# Tuning a nanobody against a GNAT family acetyltransferase

A glutamine sits in a short loop between two helices of our target, a GNAT family N-acetyltransferase from Acetobacterium, and a nanobody meets it there. Every structure and outcome here is a computer prediction, not a measurement.

Target sequence: MGDIMETIHEGKNKFYIGADEDDPIAQVNFSLENENKIVIEHVYVSRELREQGIGKILVEKMVDYAREEHKKITSRCSYADEILTKNKEYADIYEQQ

Starting nanobody: QVQLQESGGGLVQAGGSLRLSCAASGSTDGITSMGWYRQAPGKQREFVAISGNVLRILAGSVKGRFTISRDNAKNTVYLQMNSLEPEDTAVYYCNVLRRDVFYWGQGTQVTVSA

In silico complex, binder last:
Amino acid sequence: MGDIMETIHEGKNKFYIGADEDDPIAQVNFSLENENKIVIEHVYVSRELREQGIGKILVEKMVDYAREEHKKITSRCSYADEILTKNKEYADIYEQQ
Amino acid sequence: QVQLQESGGGLVQAGGSLRLSCAASGSTDGITSMGWYRQAPGKQREFVAISGNVLRILAGSVKGRFTISRDNAKNTVYLQMNSLEPEDTAVYYCNVLRRDVFYWGQGTQVTVSA
């Protein structure tokens, strides 16, 4: 089928993929626990886009964002926790609960 | 274990084009996406583009100038870079996601002169 071309957009306390922030095809929601710590709350990927690693790319986007903001990252999302744990390069920034 | 070999970097004048290639070898079963990140001197590594099966994601700064494509039979991802600007100067790293683990290439230098 045809290729879908998108970009990652910044929204309110999220990064998302899709034309509409309120109806994304994928997103990662986050909050600030404090000035120095980001919490990944939820990762969503639409059924049509599963198995392409999109959710994991959004977790990597969160890590890049945290590094740019000079913050640590933790998670309330088991999906994100798995990715952050499996990738040892995140150990400098990931605070496991 | 995945091995990644980038090629295609070099020196080019502003407005020019380059095509980067990255071939994956070794344990390539379970690759879900392949793509490119870059790191300019003194800056954090940043996302450039990634290709899944049907979805292509590009950074906003390169959309319209860069195109990502993939040859699954060869486990190879390509980045076609057009209308290059000096701000595109960086080491470009191939990135592969296999079974929830990111693998990174050694990087290839792209230098865009004014």

Numbering is sequential along each chain, not by an antibody scheme. That glutamine is target Q52. The binder's CDR2 touches it and pairs, backbone to backbone, with target I4 and E6, while CDR3 meets target K56. Mutations are always in the binder, and each round is compared with the working design, the best so far.

## T32R+L55I

Problem: What does T32R+L55I, spanning CDR1 and CDR2, do to the starting design?

Solution: It is predicted to stabilize the complex and becomes the working design. T32 lay against target Q52, whereas the longer, positive R32 forms a salt bridge with target E51. I55 keeps leucine's contacts with target I4 and E6, trades target I54 for L49, and loses a backbone hydrogen bond to target Q52. Either mutation could be responsible.

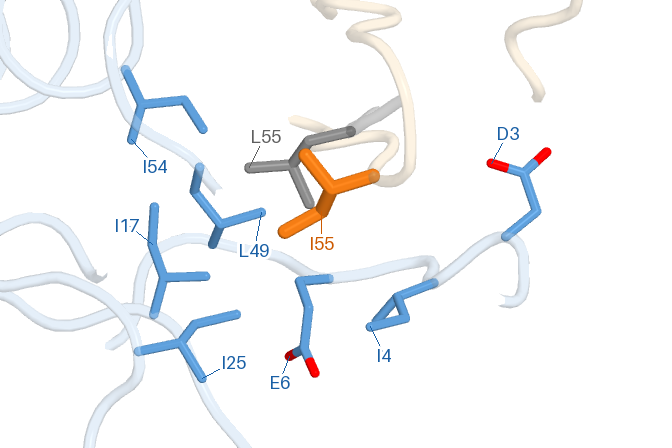
L55I (old side chain gray, new orange) is shown with target I4, E6, L49 and I54 (blue). Only one of the repeated predictions is pictured each time, with dashes for its possible hydrogen bonds; only those that persist from model to model count as bonds in the text.

## V54T+F102E

Problem: How does V54T+F102E, adding polarity to CDR2 and CDR3, fare?

Solution: This is a better predicted binder, and we carry it forward. Threonine keeps valine's shape and backbone pairing with target I4, but brings a hydroxyl and hydrogen bonds to target Q52. F102 only rested on target K56; E102 adds a salt bridge to it.

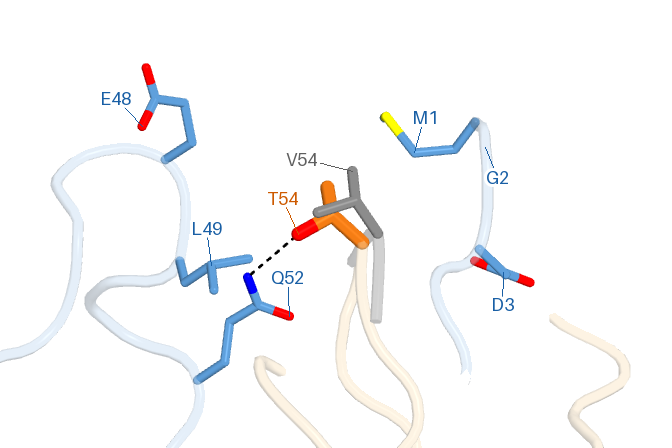
V54T is shown with target E48, L49 and Q52.

## E102Q

Problem: What happens when E102Q removes a charge from CDR3?

Solution: Predicted stability is essentially unchanged, so E102 stays. Q102 loses the salt bridge and only grazes target K56, which suggests the charge pair contributes little.

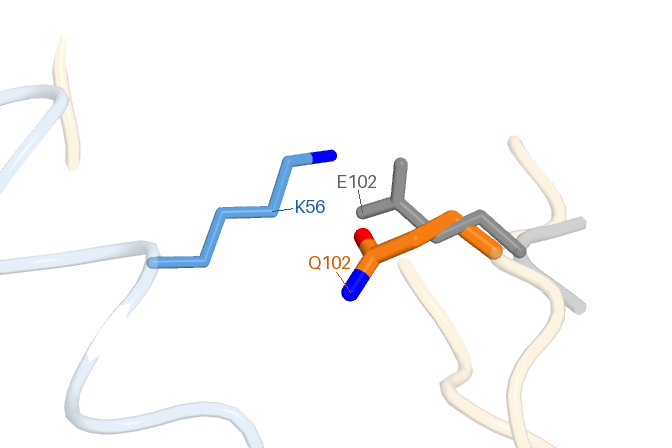
E102Q is shown with target K56.

## G52R+T54V

Problem: How does CDR2 take G52R+T54V?

Solution: The pair is predicted to destabilize the complex greatly. G52 only brushed target Q52, and T54 hydrogen-bonded to it. The variant has no reliable placement, so its contacts cannot be read. Valine was tolerated earlier, making the bulky arginine the likelier cause.

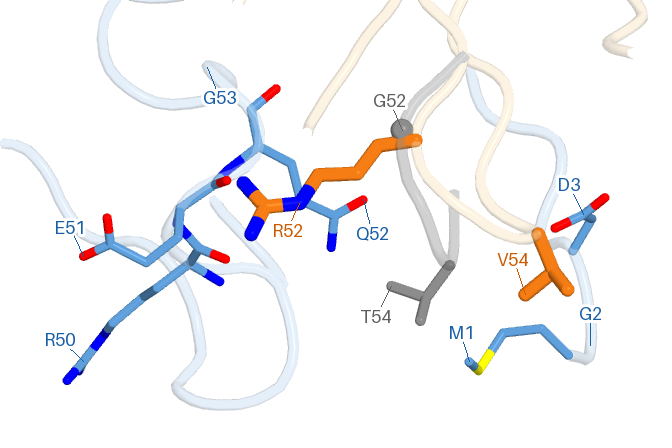
G52R+T54V, laid onto the earlier pose, is shown with target R50, E51, Q52 and G53.

## G52R+I55Y

Problem: What about G52R+I55Y, which enlarges two CDR2 residues?

Solution: We get a far poorer predicted binder, again without a trustworthy pose. I55 fitted against target I4, E6 and L49, where tyrosine may lack room, but R52 could explain the loss by itself.

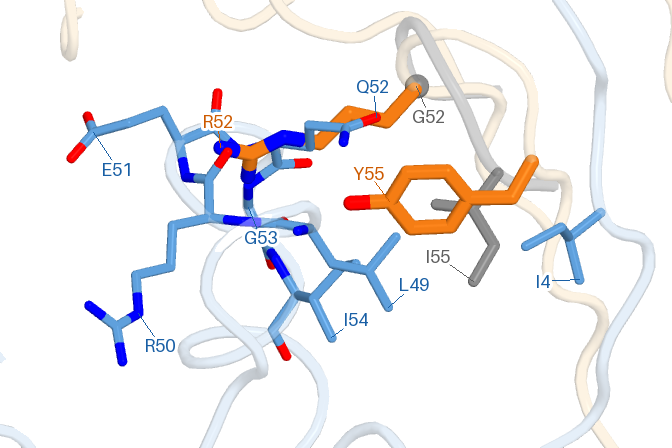
G52R+I55Y, laid onto the earlier pose, is shown with target I4, L49, Q52 and I54.

## I50L+L58R

Problem: What follows from I50L+L58R, at either end of CDR2?

Solution: Predicted stability falls steeply. I50 touched target I57, while L58 lay on target M5 and paired with the target E6 backbone. Reshaping one greasy contact and charging another may disrupt both, but the pose is too uncertain to say.

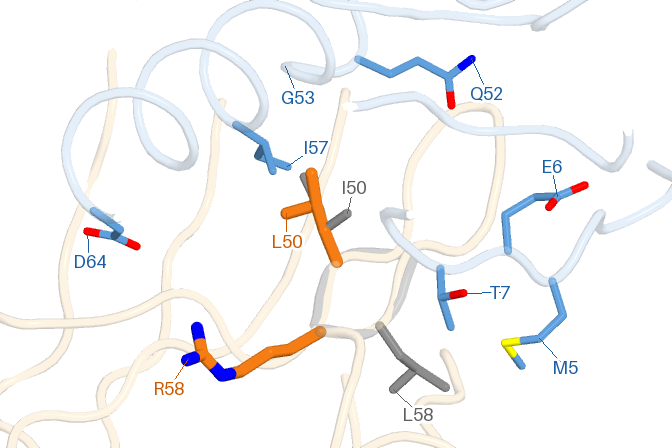
I50L+L58R, laid onto the earlier pose, is shown with target M5, E6 and I57.

## I55D+E102Y

Problem: What does I55D+E102Y do by adding an acid to CDR2 and removing one from CDR3?

Solution: It is predicted to destabilize the complex severely. D55 gives up isoleucine's packing and sits near target E6, where like charges probably repel. The pose shifts, binder T54 loses its hydrogen bonds, and Y102 finds no lasting replacement for target K56.

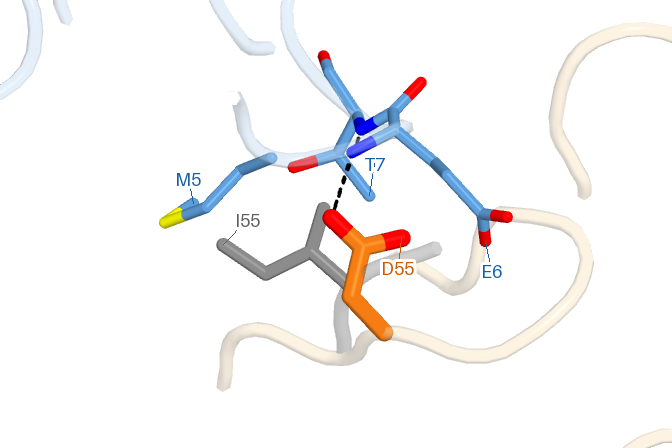
I55D, with the old binder laid onto the new pose, is shown with target M5, E6 and T7.

## S33M+N53V

Problem: How does S33M+N53V, making CDR1 and CDR2 greasier, compare?

Solution: It is a poorer predicted binder. S33 hydrogen-bonded to the backbone of target Q52, which M33 scarcely reaches. V53 keeps asparagine's backbone bond to that glutamine and adds packing, so the lost serine bond is the more apparent cost.

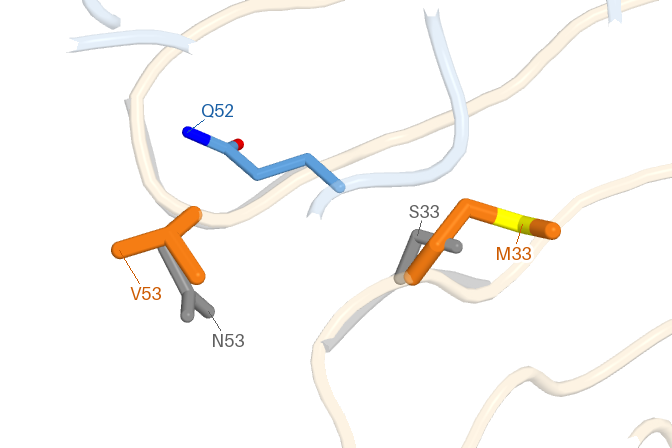
S33M+N53V is shown with target Q52.

## S33L+R56N

Problem: Where does S33L+R56N, in CDR1 and CDR2, leave us?

Solution: The complex is predicted to be less stable. L33 rests against target Q52, G53 and I57 but loses serine's hydrogen bond. N56 retains arginine's backbone pairing and contact with target M5, and adds a bond to target G2. Position 33 may prefer a polar group, though neither mutation is isolated.

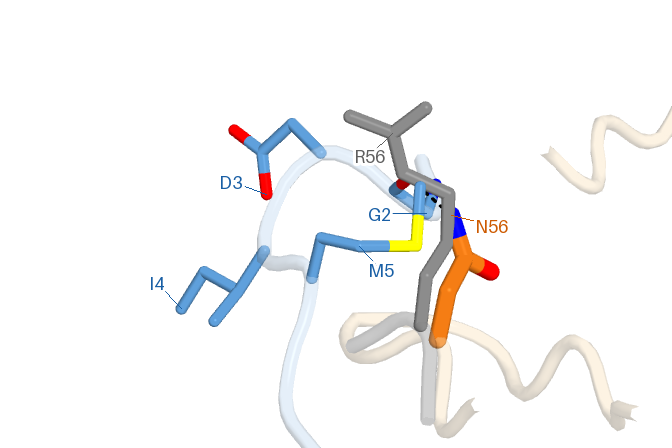
R56N is shown with target G2, D3, I4 and M5.

## G52F+N53V

Problem: What comes of G52F+N53V, at neighboring CDR2 positions?

Solution: The result is a much poorer predicted binder. Unlike glycine, F52 presses against target Q52, G53, I54 and I57, and V53 keeps its backbone bond. However, binder R32 loses its salt bridge and binder S33 its hydrogen bond, so the ring may crowd out its neighbors.

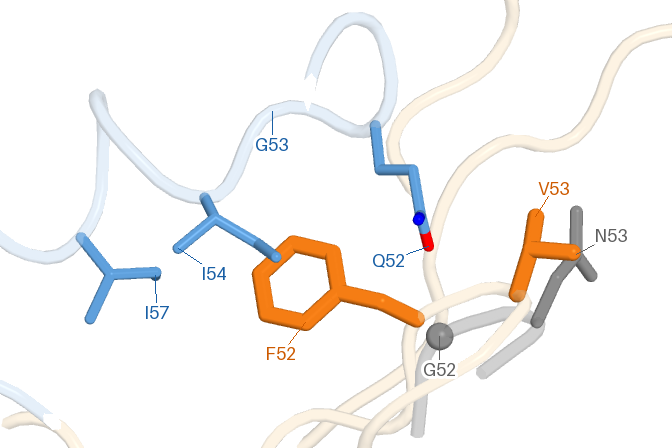
G52F+N53V is shown with target Q52, G53, I54 and I57.

## I55P+R56I

Problem: How does CDR2 respond to I55P+R56I?

Solution: Predicted binding stays about level, and the working design stands. P55 keeps isoleucine's partners and adds target M5 and I25, perhaps offsetting hydrogen bonds lost at binder T54. I56 preserves arginine's pairing with target I4 and E6, which uses only the backbone.

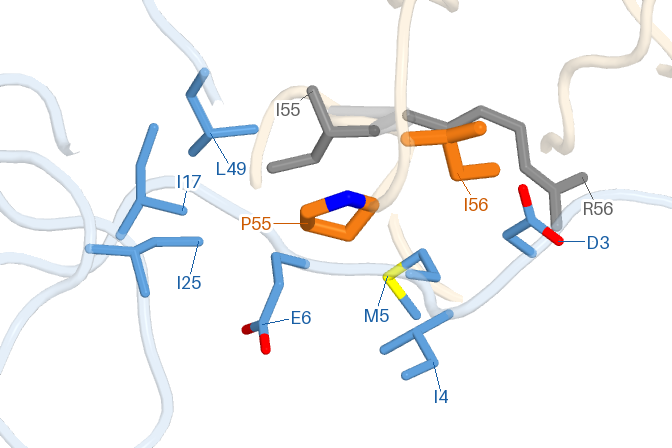
I55P+R56I is shown with target I4, M5, E6, I25 and L49.

## I57L

Problem: What does I57L do by moving a methyl branch in CDR2?

Solution: It is predicted to stabilize the complex and joins the working design. Isoleucine touched target I17 and I54; leucine contacts target E6, T7, I8, I17 and I57. Binder L58 and G60 also regain backbone bonds to target T7. Branching farther from the backbone probably fits this largely hydrophobic patch better.

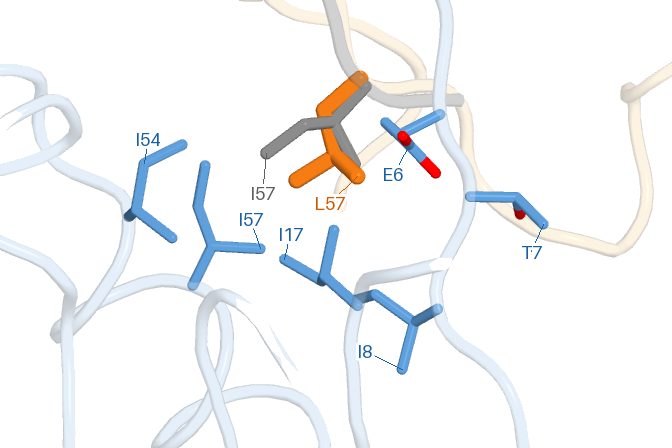
I57L is shown with target E6, T7, I8, I17 and I57.

## G52T+R56Y

Problem: What is the effect of G52T+R56Y in CDR2?

Solution: There is little predicted change, and neither is kept. T52 hydrogen-bonds to target Q52, which glycine hardly touched, and meets target I54. Y56 loses arginine's salt bridge with target D3 but keeps the backbone pairing and target M5 contact. Both may be tolerated, or their effects may cancel.

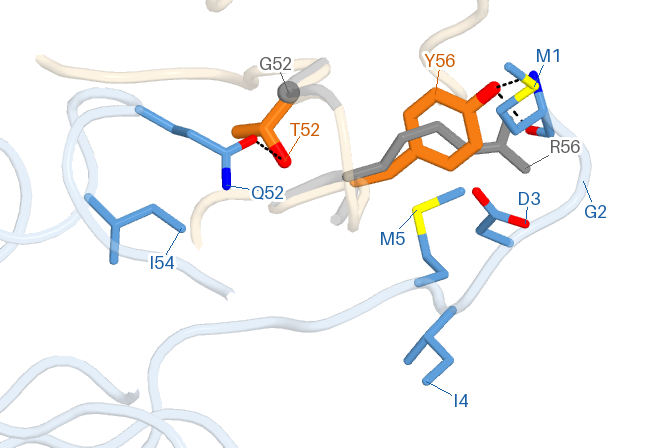
G52T+R56Y is shown with target D3, M5, Q52 and I54.

## I55V+L57F

Problem: How does I55V+L57F, shrinking one CDR2 side chain and enlarging another, turn out?

Solution: A large destabilization is predicted. V55 trades target E6 for I4, and F57 keeps all of leucine's partners while adding target I54. These contacts do not explain the drop, though the ring may fit awkwardly.

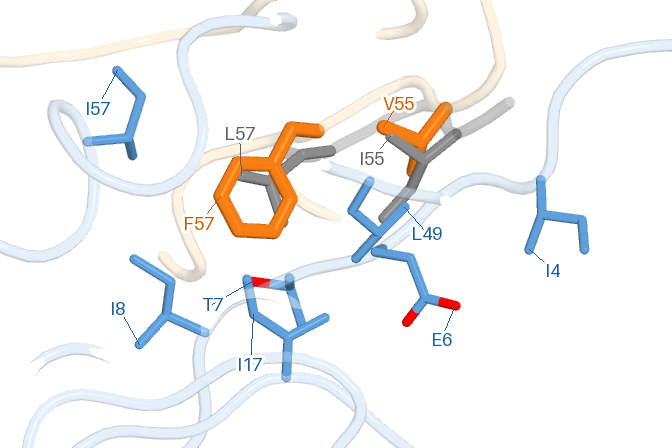
I55V+L57F is shown with target I4, I8, I17, L49 and I57.

## S33N+N53R

Problem: What do we get from S33N+N53R in CDR1 and CDR2?

Solution: It is a comparable predicted binder, so we keep the working design. N33 preserves serine's bond to the target Q52 backbone, consistent with a polar preference. R53 adds bonds to the target R50 and E51 backbone, while binder L58 and G60 lose theirs to target T7.

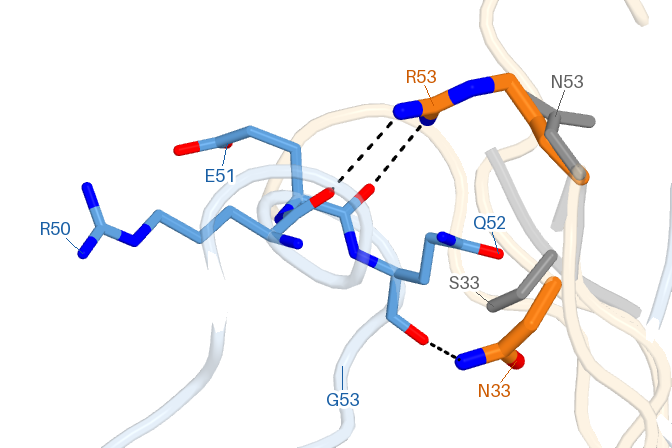
S33N+N53R is shown with target R50, E51, Q52 and G53.

## R32N+L97Y

Problem: How does R32N+L97Y, in CDR1 and CDR3, compare?

Solution: Predicted stability holds roughly steady, and the pair is set aside. N32 replaces the salt bridge to target E51 with a bond to its backbone. Y97 keeps leucine's contact with target Q52 and adds target G53. The charge at 32 appears replaceable, at least alongside Y97.

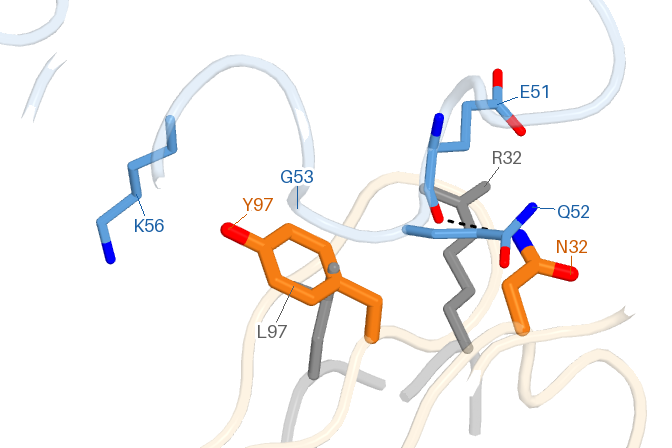
R32N+L97Y is shown with target E51, Q52, G53 and K56.

## G52N+L58S

Problem: What happens with G52N+L58S, adding polar groups to CDR2?

Solution: This is a poorer predicted binder. N52 leans on target Q52, to which binder S33 and T54 each lose a hydrogen bond. S58 keeps its backbone pairing but loses leucine's contact with target M5. Either change could be costly.

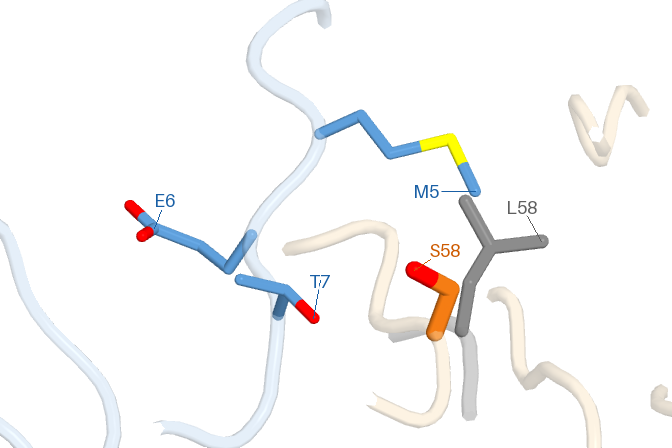
L58S is shown with target M5, E6 and T7.

## G52N+I55H

Problem: And what of G52N+I55H, also in CDR2?

Solution: It is predicted to destabilize the complex sharply. N52 hydrogen-bonds to target Q52, but binder N53 and T54 lose their backbone bonds to it. H55 trades target I54 for I4, and its polar ring may suit this greasy spot poorly.

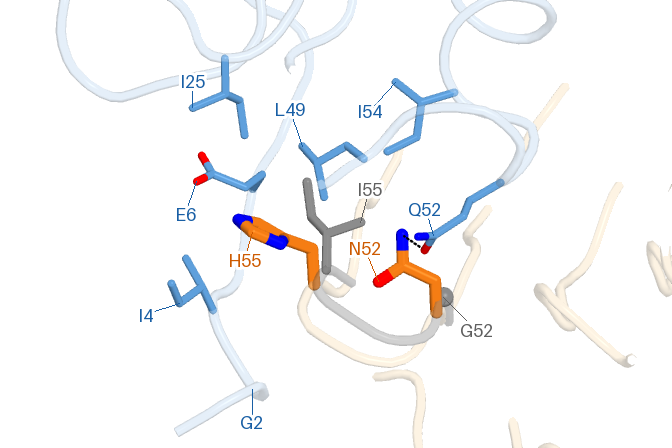
G52N+I55H is shown with target I4, L49, Q52 and I54.

## What this target wants

The best design carries T32R+V54T+L55I+I57L+F102E. It is a far better predicted binder than the start, with a confidently modelled interface.

Final nanobody: QVQLQESGGGLVQAGGSLRLSCAASGSTDGIRSMGWYRQAPGKQREFVAISGNTIRLLAGSVKGRFTISRDNAKNTVYLQMNSLEPEDTAVYYCNVLRRDVEYWGQGTQVTVSA

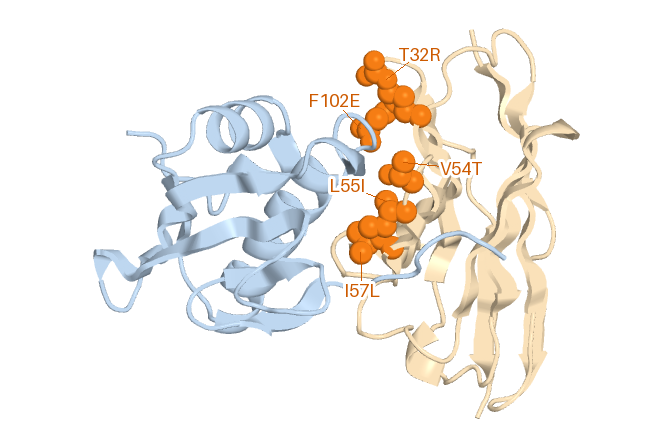
The whole final complex shows the target in pale blue, the binder in pale orange and side chains that differ from the start as orange spheres.

The predictions favor an interface carried by CDR2, with the backbone of binder 56 and 58 paired along target I4 to T7. Leucine at binder 57, facing target I8, I17 and I57, is the only gain shown in isolation. Binder 55 appears to suit isoleucine or proline beside target L49, and binder I50 and L58 are safest retained.

Around target Q52, the predictions favor serine or asparagine at binder 33, threonine at 54, and glycine or perhaps threonine at 52. Binder 32, 53, 56 and 102 seem more permissive, and their salt bridges, where present, look dispensable.

The changes to avoid, all seen only in paired mutations, are arginine, phenylalanine or asparagine at binder 52, greasy residues at 33, acids or aromatic rings at 55, and phenylalanine at 57 combined with valine at 55.